Nanobody substitutions against an Ignavibacteria antitoxin

The target was the antitoxin subunit of a toxin-antitoxin system from unclassified Ignavibacteria.

Target sequence: MSKEIIAEKIDLILESISIIHERMSKINSADQFVSSPFGIMLLDSIVIRLQIIGEQTKGIDKLDKLLLPKFPSVEWNKIMRLRDLISHHYEDIDYEDIDYEIVFQICKNELPRLTNELQKIKLELRDT

Starting nanobody, numbered sequentially along the chain: QVQLVESGGGLVQAGGSLRLSCAASGFTRPIIGMHWYRQAPGKEREWVAAIFTVLGRTHYADSVKGRFTISRDNAKNTVYLQMNSLKPEDTAVYYCNVGADTNTPPFPEYWGQGTQVTVSA

The two are predicted to dock like this:
Amino acid sequence: MSKEIIAEKIDLILESISIIHERMSKINSADQFVSSPFGIMLLDSIVIRLQIIGEQTKGIDKLDKLLLPKFPSVEWNKIMRLRDLISHHYEDIDYEDIDYEIVFQICKNELPRLTNELQKIKLELRDT
Amino acid sequence: QVQLVESGGGLVQAGGSLRLSCAASGFTRPIIGMHWYRQAPGKEREWVAAIFTVLGRTHYADSVKGRFTISRDNAKNTVYLQMNSLKPEDTAVYYCNVGADTNTPPFPEYWGQGTQVTVSA
């Protein structure tokens, strides 16, 4: 049943957000991501989990294309493309750059709202 | 068993080149923050270069920018440091350092044994 798979994907996203929150508690500013070897490891760990969040959200949307649009306070296409959002692309050269300032802002400002909406979706899946 | 094995060090004249390798094995969790460090006699260990695991983006210490290139081979789980235009000041033991991405903090860090680079005038 697709509802069980969707609920499992939501749980993976929520777990990833919780781990990101713990990683973020180690720093006070975006510059700390690149000012030390420990910060670089934090950034790498956070980016890996942001990719998991994006891939699992894509998986939910593939299983039920009508579900996520019911919850429009989250920009779901933005979530599904998190890797692209946090990278700089130079179209006339093959160069990608992790914008650690954007990563910091997503983690501080966007993930709490995503958490709230995912909890609402889980409750709706149980009621249906 | 987790292992990091550096190789490729040696003696080279100033202006020469060397390529260091660090082969990682035994990891069950994603590797994060692949770094090269170096330590000259009587000095503190200093960071040299890093490569991110996801996008392959690189960072370099100012003292090596333009001369050193960090890269990796994902299939071999190996990171490389290409060192060009070597100077006597680059003489040091070079260490590979990585973290393992765990669900619990702090994530563990691993170090290789080091490989000696000696640049003669």

All structures and all effects on binding described here were computed, not measured.

Trial 1 made F107->V + E109->K in the binder's CDR3, and computed binding went down sharply. F107 had rested against target R23, F38, M41 and L42, and E109 against target M41. The variant could not be placed reliably. A smaller side chain on this largely hydrophobic patch was a plausible cause, though the charge reversal may also have mattered.

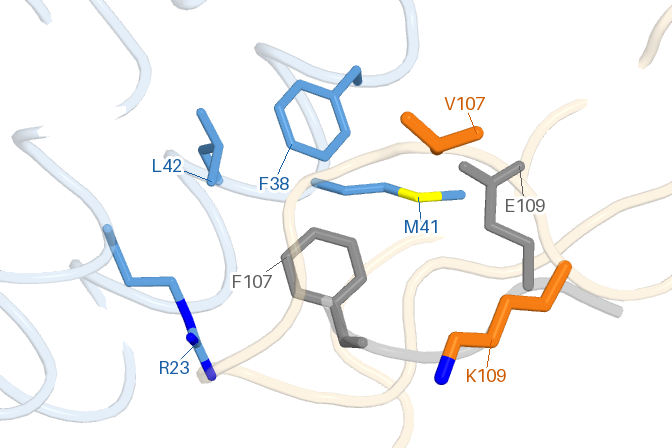
F107->V + E109->K laid onto the earlier pose, with old side chains gray, new ones orange, and target R23, F38, M41 and L42 blue. Dashes in these pictures mark polar contacts in a single prediction; only those that persist from model to model count as bonds in the text.

Trial 2, T53->V + V54->I + D101->E, was expected to enhance affinity and became the running best. In CDR2, V53 gave up threonine's side-chain hydrogen bond to target D44 but kept the backbone one. Binder I54 stayed against target V47 and I48 and added a backbone bond to D44. In CDR3, E101 retained the salt bridges to target R23 and R49 and the hydrogen bond to S45, while its longer chain also lay along I48 and R49. Fuller packing may have outweighed the loss of a salt bridge between binder R57 and target D97, but no single substitution could be credited.

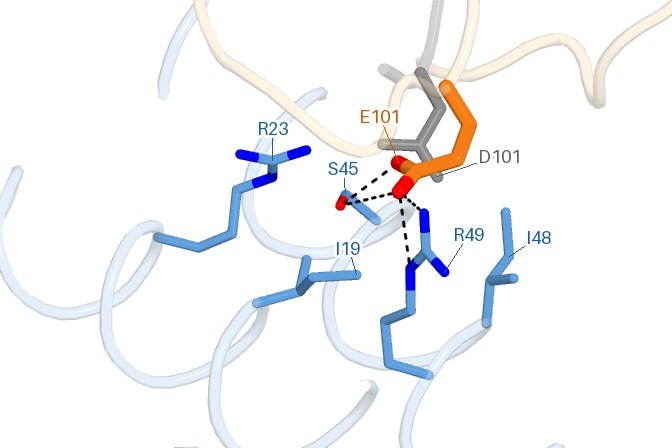
D101->E with target I19, R23, S45, I48 and R49.

In trial 3, G56->K + R57->N + P105->K was predicted to be tolerated, without a gain, and was not kept. In CDR2, K56 formed a salt bridge with target D94, and N57 exchanged arginine's contacts with target E96 for Y95 and D97. In CDR3, K105 stayed beside target E22, reached I19 and hydrogen-bonded to S18. Binder F52 and H59 lost touch with target V34, which may have offset the new polar contacts.

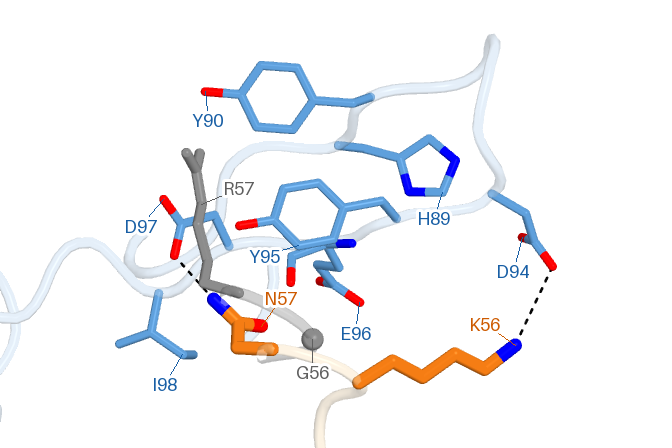
G56->K + R57->N with target residues including D94, Y95, E96 and D97.

Trial 4 made G99->A in CDR3, which was predicted to be strongly damaging. Glycine had only grazed target M41, whereas alanine pressed against it. Meanwhile binder E101 lost its hydrogen bond to target S45, and binder F107 its contact with target F38. The added methyl group may have wedged the loop away from these partners.

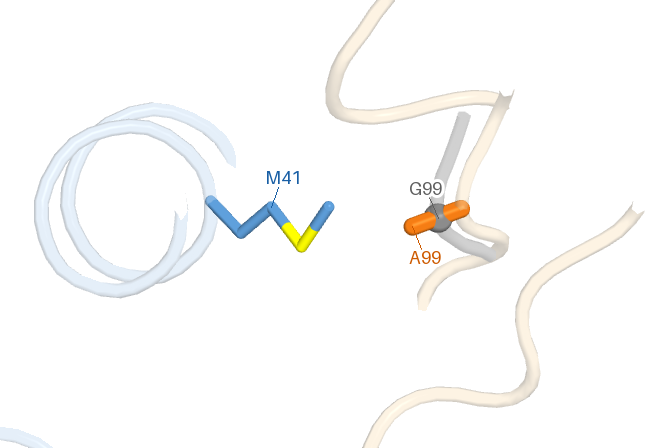
G99->A beside target M41.

Trial 5, H35->N + E109->D, was expected to reduce affinity greatly. H35 in CDR1 had covered target P37 and I40, and E109 in CDR3 had touched target M41. No dependable complex emerged for the variant. Both replacements were smaller and might have fallen short of this nonpolar surface, but their effects could not be separated.

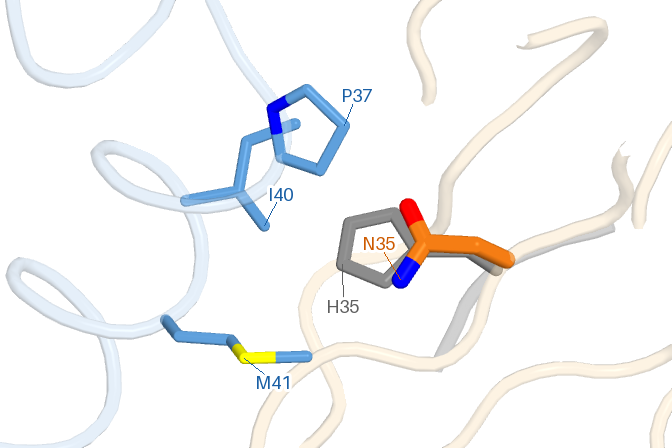
H35->N with target P37, I40 and M41.

With I32->L in CDR1, trial 6 sent computed binding far down. Leucine touched the same target residues as isoleucine, M41, D44 and S45. The two side chains differ in where they branch, but the contacts did not explain the drop.

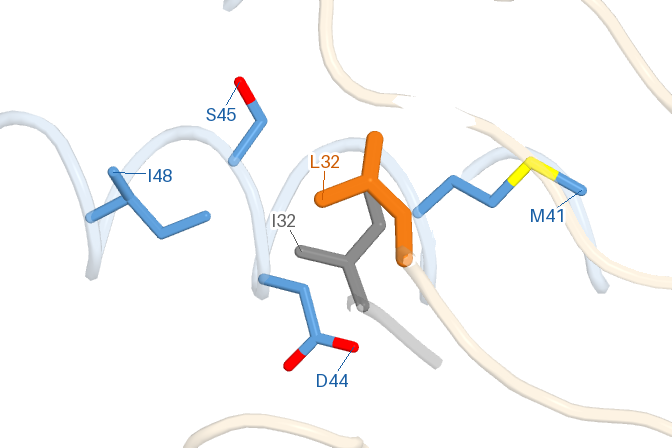
I32->L with target M41, D44, S45 and I48.

Trial 7 made F52->N in CDR2, which was predicted to be advantageous and was carried forward. The phenyl ring had lain against target V34, I40, L43 and D44. Asparagine instead hydrogen-bonded to the backbone of target I40 and to D44. An amide probably suited this spot because it could satisfy polar groups that the ring merely covered. Binder R57 also regained its salt bridge with target D97, while binder I54 lost its backbone bond to target D44.

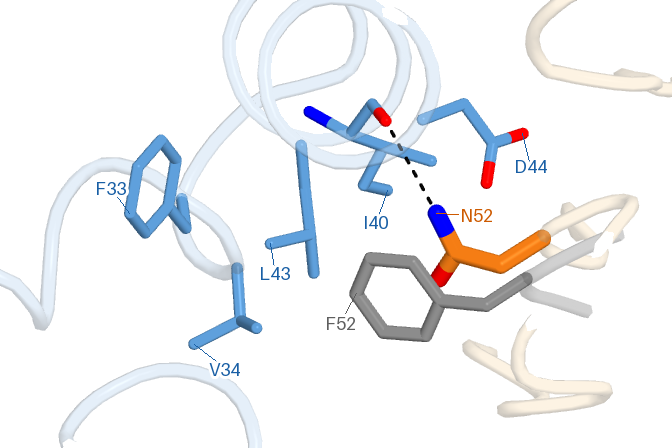
F52->N with target F33, V34, I40, L43 and D44.

Trial 8, I54->V in CDR2, left computed binding about level. Isoleucine had reached target V47, I48 and Q51, and valine reached only V47, so the extra reach apparently counted for little in this design. The running best kept I54.

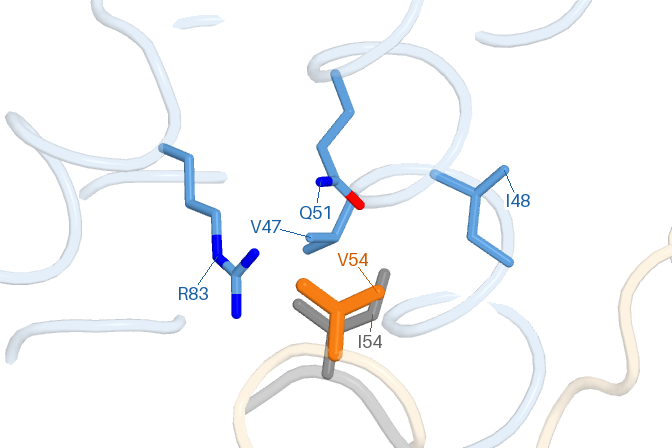
I54->V with target V47, I48, Q51 and R83.

In trial 9, G33->K + H35->T in CDR1 was expected to hurt severely. The backbone of G33 had hydrogen-bonded to target D44, and binder H35 had sat against target P37, I40 and M41. The variant had no trustworthy binding geometry. Lysine may not have fitted where the backbone came so close to the target, and threonine may have covered less surface than the histidine ring.

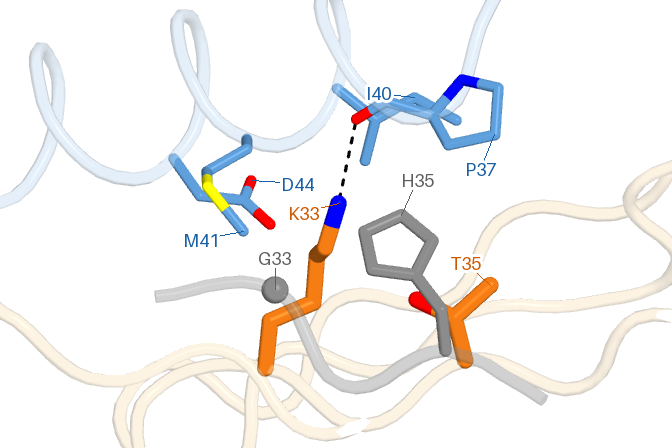
G33->K + H35->T with target P37, I40, M41 and D44.

Trial 10 combined R57->G + E101->D + N103->D, and computed binding went down steeply. R57 in CDR2 had formed salt bridges with target D97 and D99, whereas glycine only brushed E96 and I98. In CDR3, D101 held none of glutamate's contacts, including the bridges to target R23 and R49, although binder D103 now paired with R49 where asparagine had made a hydrogen bond. Aspartate at binder position 101 had made both bridges in the starting design, so its shorter length alone seemed an insufficient explanation. Removing a positive charge beside the target's acidic stretch probably contributed.

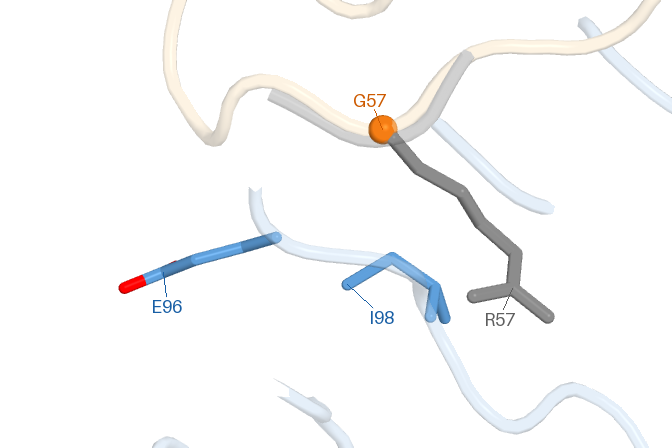
R57->G with target E96 and I98, the old binder laid onto the new pose.

Trial 11, P30->M + H35->M + E101->S, was predicted to be very damaging. In CDR1, P30 had touched target I48, and H35 the patch around target P37. In CDR3, E101 had bridged target R23 and R49, a charge pairing that serine cannot supply. The modelled complex was too uncertain to show new contacts, and any of the substitutions could have been responsible.

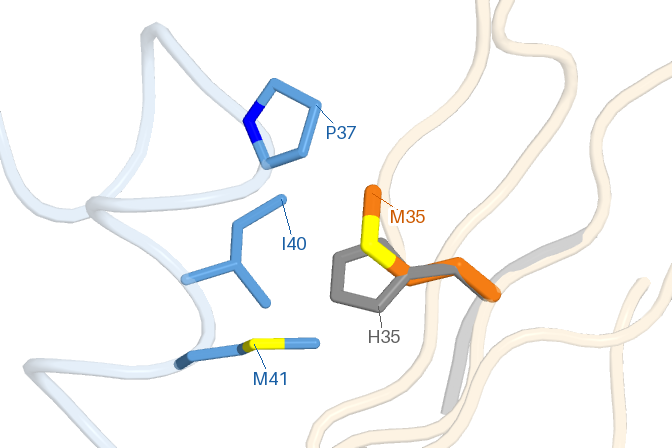
H35->M laid onto the earlier pose, with target P37, I40 and M41.

Trial 12 made I32->L + L55->G, which was expected to help and became the running best. In CDR1, L32 added target M41 to the contacts with D44 and S45. In CDR2, G55 gave up leucine's hold on target L43 and V47 and only skimmed Y95, E96 and I98. Its neighbour I54 regained the backbone bond to target D44 and reached I98, and binder R57 moved its hydrogen bond from the backbone of target E96 to that of I98. Glycine may have let the loop settle differently. Because I32->L alone had been predicted to hurt badly in trial 6, either L55->G outweighed it or its effect depended on the surroundings, which now included binder N52.

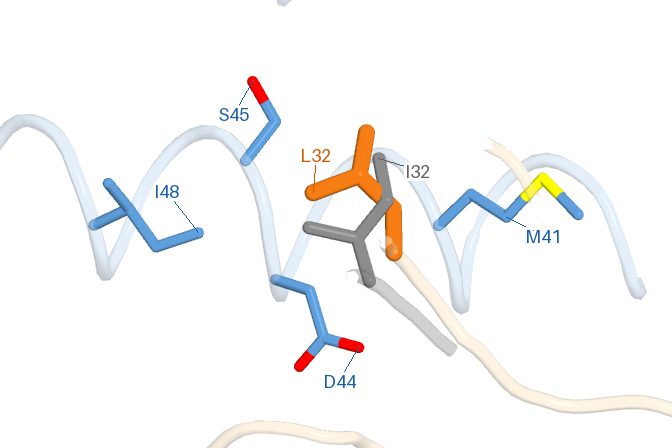
I32->L with target M41, D44, S45 and I48.

In trial 13, E101->L in CDR3 was expected to reduce affinity. Leucine lay against target S45 and I48 but could not replace the salt bridges to R23 and R49 or the hydrogen bond to S45. Some packing also shifted elsewhere. The site between the target's arginines appeared to prefer a carboxylate to hydrophobic bulk.

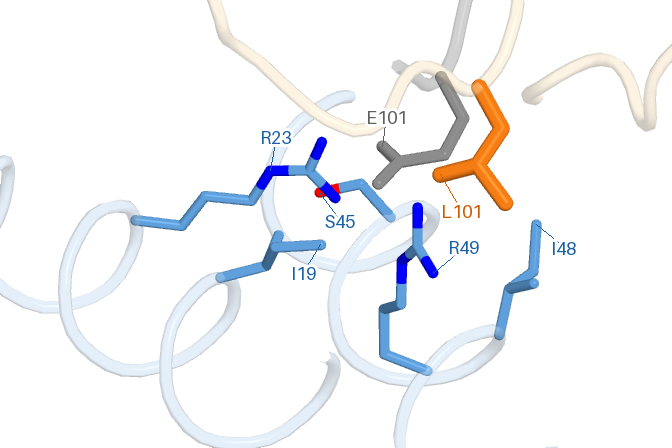
E101->L with target I19, R23, S45, I48 and R49.

Trial 14 made G56->K in CDR2, and computed binding went down by a wide margin. Glycine had been in faint contact with target E96. Lysine leaned on target Y95, without the bridge to D94 seen in trial 3. Binder P30, L32 and Y37 lost their contacts with target I48, M41 and P37, respectively, suggesting that the nanobody had shifted. The same lysine had been tolerated in trial 3, so its predicted cost probably depended on neighbouring binder residues, then L55 and N57.

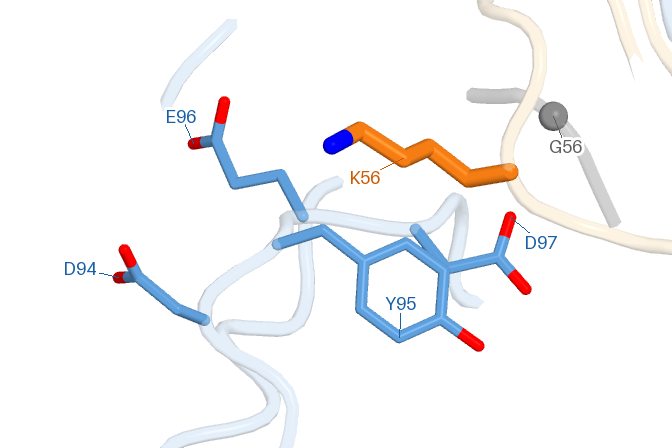
G56->K with target D94, Y95, E96 and D97.

Trial 15, G33->L + G55->L, was predicted to be highly damaging. G33 in CDR1 had bonded through its backbone to target D44, and G55 in CDR2 had lain lightly near target Y95, E96 and I98. The variant found no convincing placement. Earlier designs had accommodated L55, which made position 33 the likelier cause.

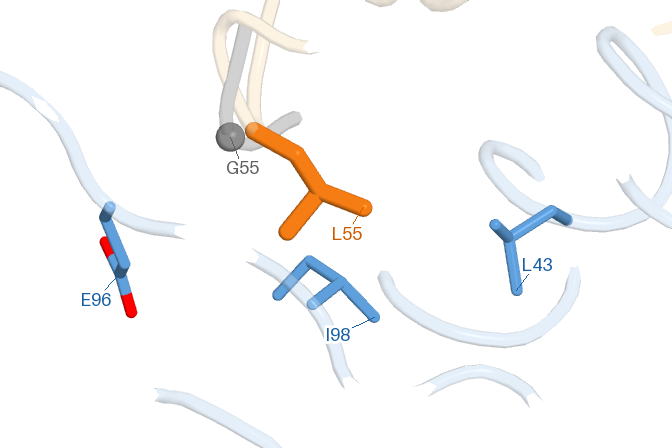
G55->L laid onto the earlier pose, with target L43, E96 and I98.

Trial 16 made G33->L alone, which was expected to reduce affinity drastically. Where glycine had supported the backbone bond to target D44, leucine left no reliable complex. This substitution was therefore sufficient for a large predicted loss. Together with the lysine variant in trial 9, it suggested that there was no room here for a large side chain.

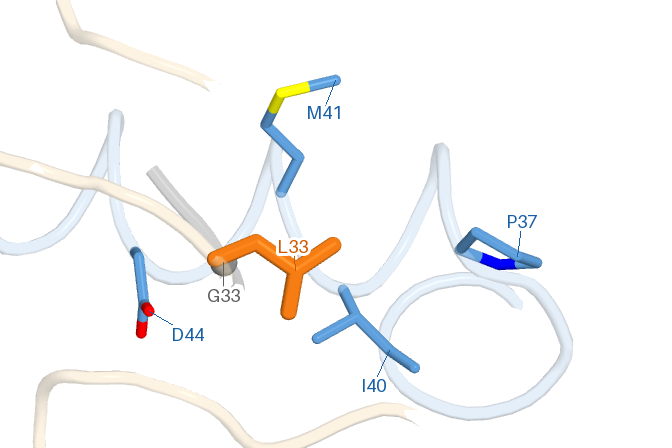
G33->L with target P37, I40, M41 and D44.

The overall best was the design from trial 12, carrying I32->L + F52->N + T53->V + V54->I + L55->G + D101->E. Its computed binding was far better than that of the start, and its interface was modelled with confidence.

Final sequence: QVQLVESGGGLVQAGGSLRLSCAASGFTRPILGMHWYRQAPGKEREWVAAINVIGGRTHYADSVKGRFTISRDNAKNTVYLQMNSLKPEDTAVYYCNVGAETNTPPFPEYWGQGTQVTVSA

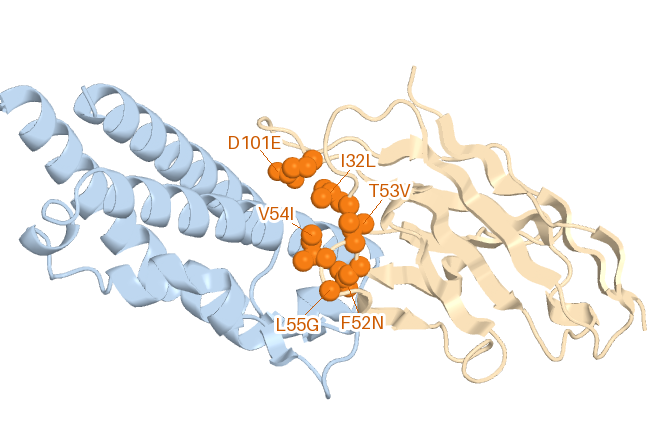
The whole final complex, with the target pale blue, the binder pale orange and the side chains that differ from the start as orange spheres.

The predictions favored a binder that surrounded target D44 with hydrogen bonds, from an asparagine at position 52 and from the backbones of G33, V53 and I54. They favored glutamate at binder position 101, between target R23 and R49. Ring side chains covered the nonpolar surface, with binder H35, Y37 and W47 around target P37, and binder F107 on target F38, M41 and L42, although none was changed alone. Either isoleucine or valine served at binder position 54, against target V47. Binder R57 complemented target D97, though asparagine was tolerated in one combination, and L32 was favored only in a design that also had N52 and G55. The predictions argued against large side chains at binder position 33, even alanine at 99, lysine at 56 in the final loop, and loss of the acid at 101, as well as combinations that replaced H35 or F107.